User: The target is a C-type lectin-like protein from Haliotis rubra.

Target sequence: MKNVVDNRSGVSSTAECAGSGKGLRHFGFSILFHLNCSGANRIYSPIEDMCIEVMTTTKPWPKADSTCKIRGGRLIVADSERKFNFIKTTLQESAVWRTTNYWIGLSDEPVANGIFIWSDGTRASYTNWIPGEGKSATEFCVEMVRSRDYQWNDNPCWAPLRFICEYT

Starting minibinder: MRKPYDIFAFKDGLTIKVDANPKNLKELLDATKEVYDKDPELFIIIFYVLKGKYLHKPFENKEEFLEFSKEIRKLI

Predicted starting complex, target first:
């Protein structure tokens, strides 16, 4: 398998990675562990086959987006109930992470007038809006709201929020 | 479209509810000052109309807002 999911600085778990260093092997999901998933704020999901990193600094959405991209990933694409539940559970398990809201990789296109596009370029079909939200105009971006069971709200993209990157 | 005069407030990665509905620029500046009087360290973004243009302005604290407010009040 050439799904290169390993680019870290050499910290690895046990011998599970002995099959291939480039993430090209089919030895079960934990063996495909990306180098990007080594770190205190990184959590791997074998079911979703993705690495997330919880960014505890705050940034406007555009800066959060570019930060994730510079790190080799993107703002999290939470486009299914299963991915949403994984993210929610991950945040709730940490006393540090469960205290705030988080930008996710969904924003209103400048010319789309209320059409939300994920950071991977796809249109949103699965949604998890707080009832009555998601009617944004240009320059609004989407957050997961802690006090609303991490359901979605739209906010001005310039708000300084924590954010979540994903790596695949 | 969004309201022509609106206030969004944030602190420590949280959205702070603002209970104000300003109808003009003067009311917006007054309401924003009231929000900052309660917590001068809020990050606030205001939306407003000035000379037919729809604009926004972020502030990192009360002092930045007061400086802006002083200049804008000279125009209205």
């Amino acid at each position: 398998m050439k799904n290169v999911v390993d680019n870290r600085s050499g910290v690895s778990s046990t011998a599970e990675c002995a099959g291939s260093g480039k993430g090209l092997r089919h030895f079960g999901f934990s063996i495909l562990f990306h180098l990007n998933c080594s770190g205190a704020n990184r959590i791997y999901s074998p079911i979703e086959d993705m690495c997330i990193e919880v960014m505890t600094t705050t940034k406007p959405w555009p800066k959060a987006d570019s930060t994730c991209k510079i790190r080799g990933g993107r703002l999290i694409v939470a486009d299914s109930e299963r991915k949403f539940n994984f993210i929610k559970t991950t945040l709730q398990e940490s006393a540090v992470w469960r205290t705030t809201n988080y930008w996710i990789g969904l924003s209103d296109e400048p010319v789309a007038n209320g059409i939300f596009i994920w950071s991977d370029g796809t249109r949103a079909s699965y949604t998890n809006w707080i009832p009555g939200e998601g009617k944004s105009a240009t320059e609004f971006c989407v957050e997961m709201v802690r006090s609303r069971d991490y359901q979605w709200n739209d906010n001005p993209c310039w708000a300084p929020l924590r954010f979540i990157c994903e790596y695949t | 479209m969004r309201k022509p005069y609106d206030i969004f407030a944030f602190k420590d990665g949280l959205t702070i509810k603002v209970d104000a509905n300003p109808k003009n620029l003067k009311e917006l500046l007054d309401a924003t000052k009231e929000v900052y009087d309660k917590d001068p360290e809020l990050f606030i973004i205001i939306f407003y109309v000035l000379k037919g243009k729809y604009l926004h302005k972020p502030f990192e604290n009360k002092e930045e807002f007061l400086e802006f407010s002083k200049e804008i009040r000279k125009l209205i």

Expert: All the structures and binding effects here come from computation, not measurement.

User: Is the binder predicted to be worse after F8->K and F47->L? Its F8, on strand 1, packs against target F140 and P156, and its F47, on strand 2, against P156.

Expert: Yes, it is predicted to bind far worse, with no reliable pose. Losing two rings beside P156 probably strips away nonpolar contact, and lysine brings a charge that is costly to bury. The starting design remains the reference.

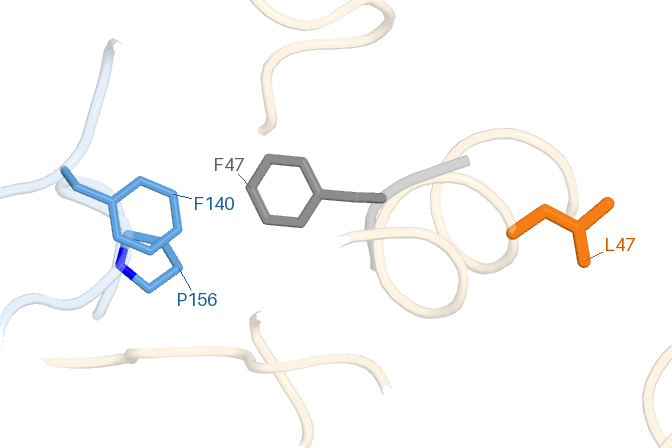
F47->L overlaid on the reference pose near target F140 and P156, with the old side chain gray, the new one orange and target residues blue. The close-ups each come from a single predicted structure, whose polar contacts are dashed; the description keeps to bonds found in a majority of the models.

User: If we introduce F8->W and F43->K, should we expect improvement? Binder F8 lies against target F140 and P156, while F43, on strand 2, covers target P160.

Expert: No, expect a steep decline, with no convincing complex. Tryptophan may be too bulky, or lysine may be a poor cover for the nonpolar proline ring. Either swap could be responsible.

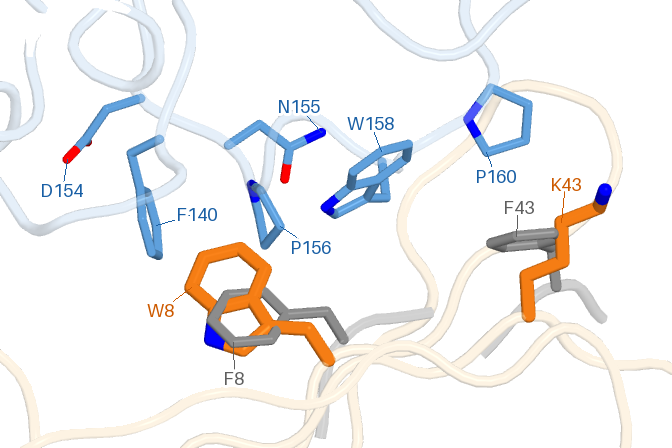
F8->W and F43->K near target F140, P156, W158 and P160.

User: Is H56->Q with K62->F expected to keep, gain or lose binding? Binder H56, on strand 3, only grazes target E139 and W158, and K62, in helix 2, has no lasting target contact.

Expert: It is predicted to gain binding. Q56 hydrogen-bonds to E139, and binder I45 adds contact with target A159, while F62 stays off the interface. Glutamine's flexible amide plausibly reaches the carboxylate better than histidine does, though an indirect contribution from F62 cannot be excluded. This mutant becomes the reference.

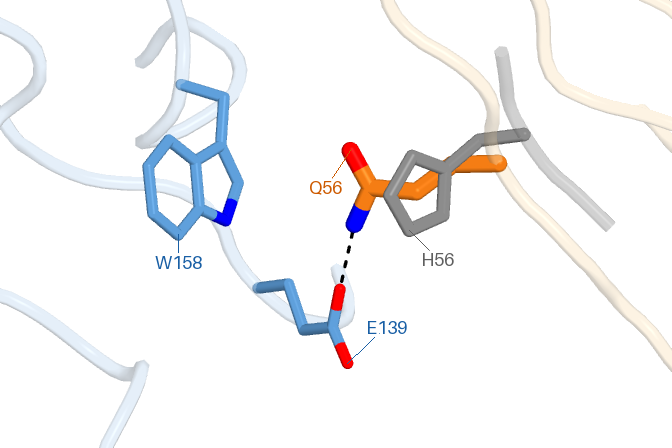
H56->Q beside target E139 and W158.

User: I need a binder at least as good as the reference. Does G13->A with F47->M clear that bar? Binder G13, in a loop, makes a backbone-to-backbone hydrogen bond with target N101, and F47 now touches both F140 and P156 of the target.

Expert: No, it is predicted to fall far short, and its placement is uncertain. Flexible methionine may replace the flat ring poorly, but this pair alone cannot separate that from the effect of alanine.

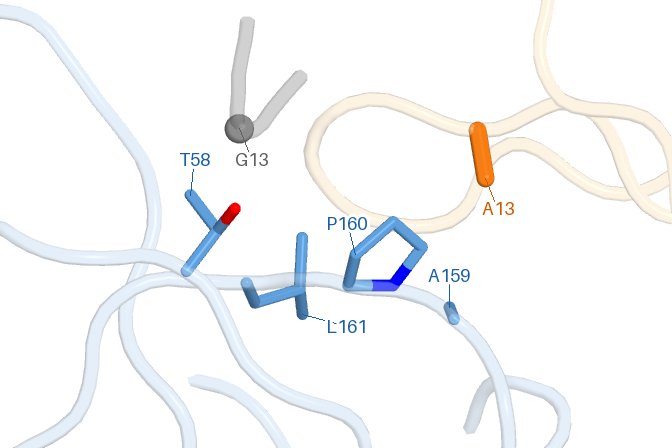
G13->A overlaid on the reference pose near target T58, P160 and L161.

User: Rank G13->Y with T15->S against the reference. Binder G13 bonds to the backbone of target N101, and T15, in the same loop, hydrogen-bonds to target N155.

Expert: The reference is predicted to bind far more strongly, and the mutant finds no dependable pose. Tyrosine may crowd a spot where the backbones meet. Serine keeps a hydroxyl but loses the methyl that could help orient it.

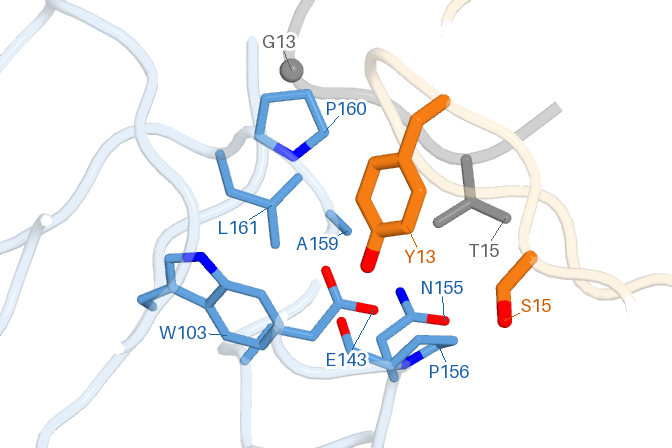
G13->Y and T15->S overlaid on the reference pose near target E143, N155 and L161.

User: Is the binder expected to be worse after F8->I and G13->Q? These replace its ring against target F140 and P156 and its glycine bonded to target N101.

Expert: Yes, far worse in the prediction, with no clear binding position. Isoleucine is nonpolar but lacks a flat aromatic face, and glutamine may be too long for position 13. The reference stands.

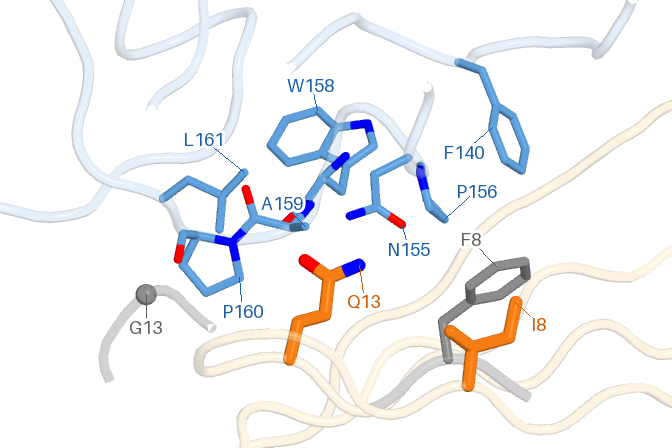
F8->I and G13->Q overlaid on the reference pose near target F140, P156 and L161.

User: Should we expect improvement from G13->A with Y54->K? Binder G13 has that backbone bond to target N101, while Y54, on strand 3, makes no consistent target contact.

Expert: Yes, improvement is expected. A13 keeps the bond and adds packing against target T100 and L161, and binder M1 picks up target A137. K54 makes no steady contact. A methyl seems to fill a small gap without separating the backbones, though K54 may also contribute. Since alanine is tolerated here, F47->M looks like the cause of the earlier decline. Both swaps join the reference.

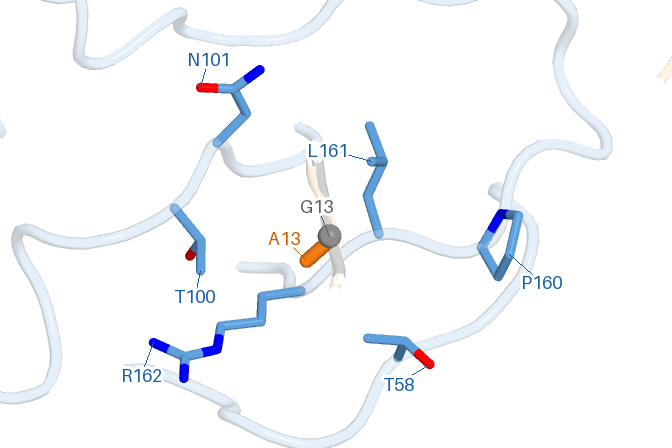
G13->A beside target T100, N101 and L161.

User: Is F10->K with Q56->I predicted to keep, gain or lose binding? Binder F10, on strand 1, rests on target N155, A159 and P160, and Q56 hydrogen-bonds to target E139.

Expert: It is likely to lose a great deal, and no trustworthy pose emerges. Both swaps look chemically mismatched: lysine brings charge to a largely nonpolar patch, and isoleucine's side chain cannot hydrogen-bond to glutamate.

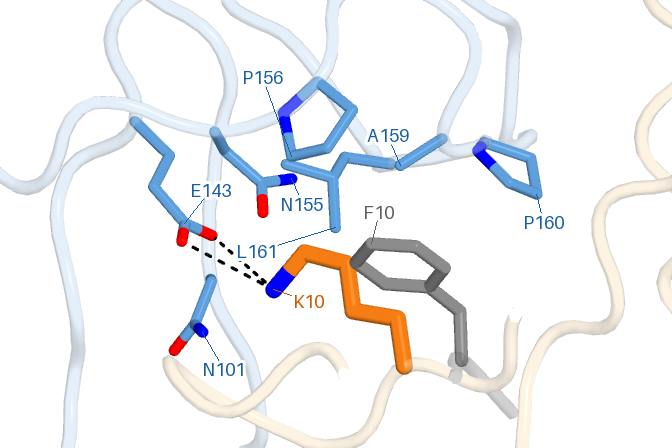
F10->K near target N155, A159 and P160.

User: Does T15->S with I45->F at least match the reference? Binder T15 bonds to target N155, and I45, on strand 2, nestles against target P156, W158 and A159.

Expert: No, it is predicted to fall well below, without a settled pose. Phenylalanine may overfill the space isoleucine occupies. Serine has now appeared in two mutants computed to be much weaker, but each time beside a bulky swap, so its own effect is unclear.

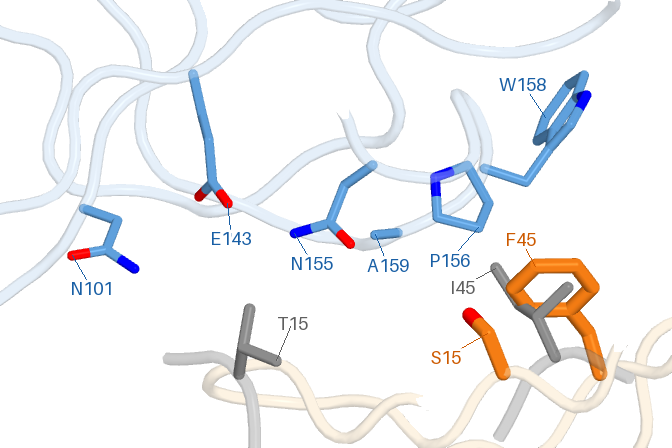
T15->S and I45->F overlaid on the reference pose near target N155, P156 and W158.

User: Which is predicted to bind more strongly, the reference or R2->S with L14->V? Both binder residues sit in loops, R2 against target F140 and L14 against target T100.

Expert: The reference, by a wide predicted margin, and the mutant cannot be placed reliably. Both side chains get shorter, so they may no longer reach their partners. Arginine's long chain and flat charged tip can cover an aromatic ring as serine cannot.

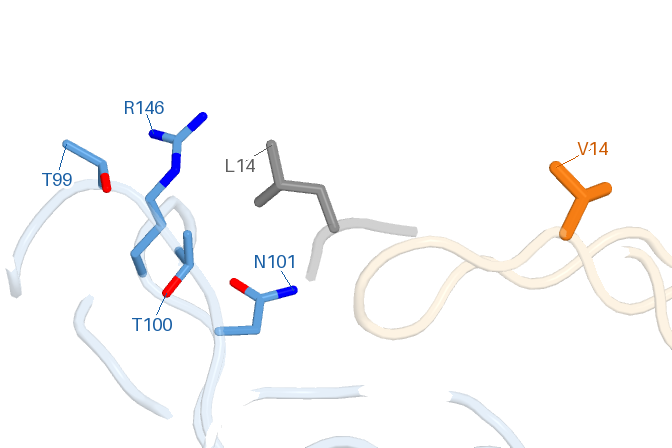
L14->V overlaid on the reference pose near target T99, T100 and N101.

User: Is the binder predicted to be worse after F10->I and F43->D? Its F10 touches target N155, A159 and P160, and its F43 also lies on P160.

Expert: Yes, it is computed to be far worse, with no credible complex. Proline packs well against aromatic faces, and P160 loses two at once. Aspartate probably adds a penalty by putting charge beside it.

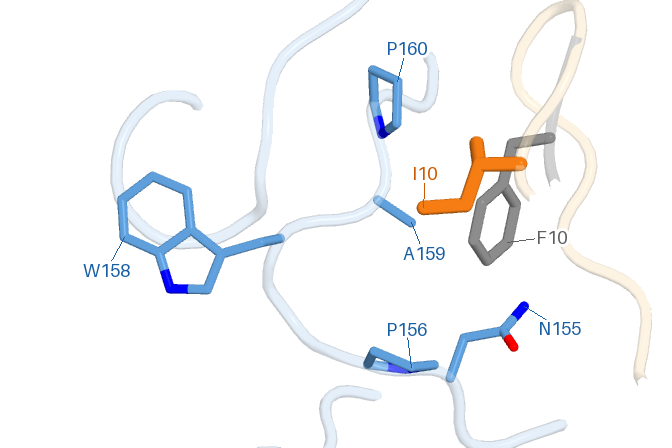
F10->I overlaid on the reference pose near target N155, A159 and P160.

User: If we introduce F10->S and A13->G, should the binder improve? Its F10 covers target N155, A159 and P160, while A13 touches target T100 and L161 and bonds to N101.

Expert: No, expect a large decline. S10 only brushes A159 and P160, G13 just skims T100, N101, P160 and L161, and binder M1 loses target A137. The smaller residues apparently leave the interface loose. Earlier references hold their pose with glycine, so the missing ring is probably the greater loss.

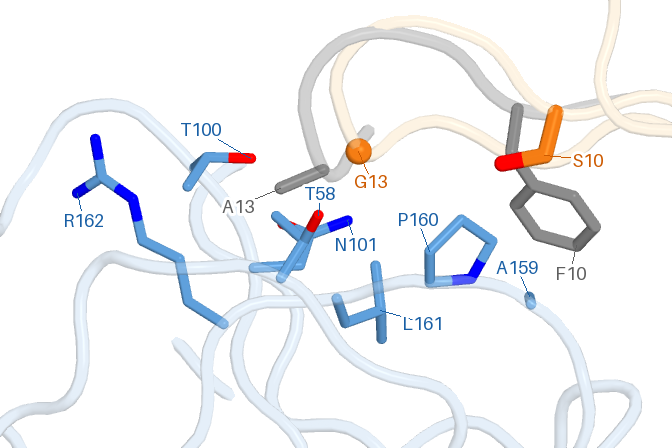
F10->S and A13->G near target T100, N101, A159, P160 and L161.

User: Is R2->D with I45->L expected to keep, gain or lose binding? Binder R2 leans on target F140, and I45 on target P156, W158 and A159.

Expert: It is likely to lose heavily, and the pose becomes uncertain. Short, negative aspartate is a poor partner for an aromatic face. Leucine matches isoleucine in size but branches differently, which could also spoil the fit.

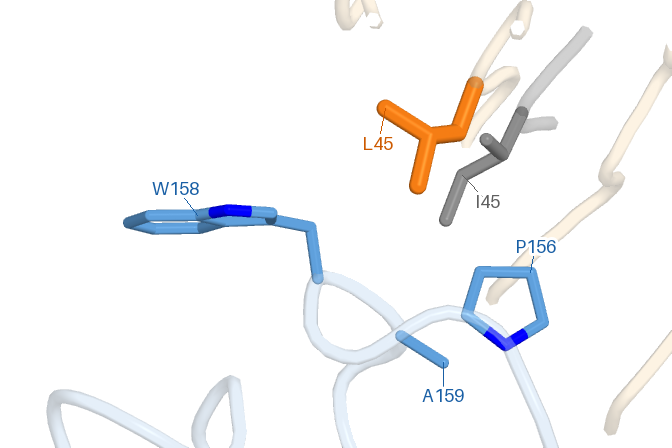
I45->L overlaid on the reference pose near target P156, W158 and A159.

User: Is I45->L with F47->Y at least as good as the reference? Binder I45 contacts target P156, W158 and A159, and its strand neighbor F47 contacts F140 and P156.

Expert: No, it is predicted to fall far short, with no well-defined pose. Both swaps are conservative, which suggests this patch is sensitive to exact shape. The shifted branch or the added hydroxyl could be at fault, but no contacts are available to settle it.

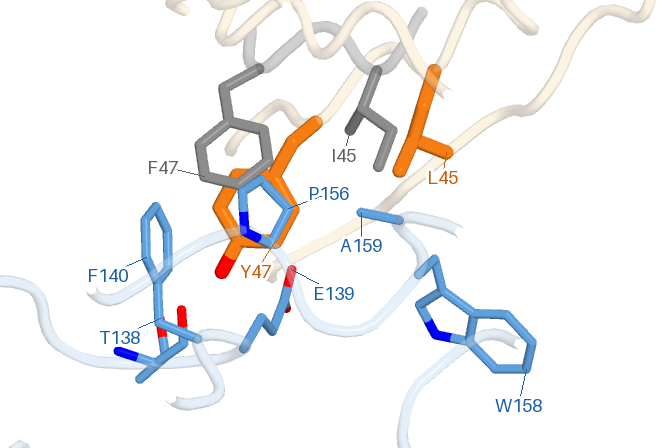
I45->L and F47->Y overlaid on the reference pose near target F140, P156 and W158.

User: Rank F8->Y with T15->Y against the reference. Binder F8 sits on target F140 and P156, and T15 bonds to target N155.

Expert: The reference looks far stronger in the prediction, and the mutant has no secure placement. Position 8 gains only a hydroxyl, whereas position 15 gains a whole ring that probably overshoots N155 and crowds the interface.

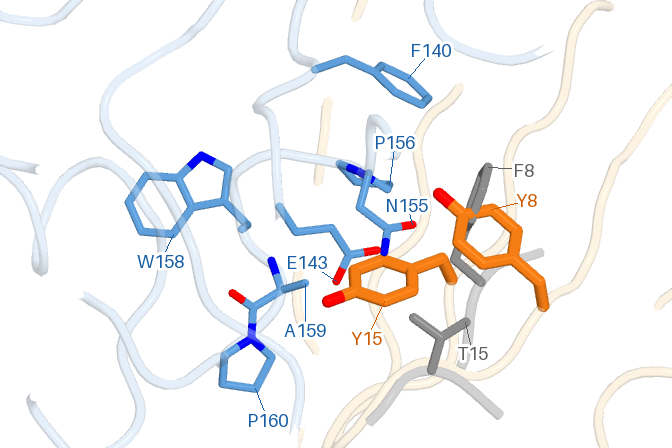
F8->Y and T15->Y overlaid on the reference pose near target F140, N155 and P156.

User: Is the binder expected to be worse after F8->Y and L14->H? Its F8 contacts target F140 and P156, and its L14 contacts target T100.

Expert: Yes, it is predicted to bind worse, though it keeps a pose. Y8 retains both contacts, which points to T15->Y as the main trouble in the previous mutant. H14 still touches T100 and hydrogen-bonds to the backbone of target T99. However, binder A13 trades its bond to N101 for one to T100, and M1 loses target A137. Histidine may shift the loop at a cost its new bond does not repay, though Y8 could share the blame.

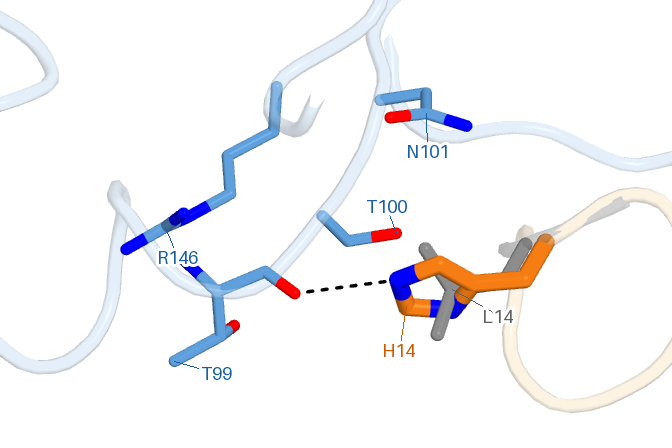
L14->H beside target T99, T100 and N101.

User: Which design comes out best?

Expert: The one carrying G13->A, Y54->K, H56->Q and K62->F. It is predicted to bind far better than the start, with a confidently modelled interface.

Final sequence: MRKPYDIFAFKDALTIKVDANPKNLKELLDATKEVYDKDPELFIIIFYVLKGKKLQKPFENFEEFLEFSKEIRKLI

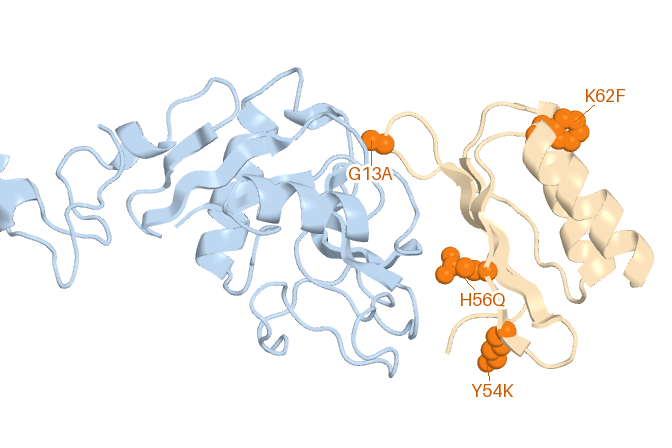
The final complex, with the target pale blue, the binder pale orange and side chains that differ from the start as orange spheres.

User: What does this target want from a binder?

Expert: The predictions favor closely fitted nonpolar cover over the target's F140 and its stretch from P156 to P160. On the binder, that means phenylalanines at 8 and 47 against F140 and P156, phenylalanines at 10 and 43 against P160, and isoleucine at 45 against P156, W158 and A159.

Around that core, they favor a small alanine at 13, which packs against target T100 and L161 while keeping the backbone bond to N101. Binder T15 and Q56 supply hydrogen bonds to target N155 and E139, and the longer side chains of R2 and L14 reach target F140 and T100.

They disfavor charged or smaller residues in place of the core rings, bulky residues at 13 or 15, and shortening at 2 or 14. Even conservative swaps at 45 and 47 look risky. Because every mutant pairs two swaps, each preference for a single position remains an inference.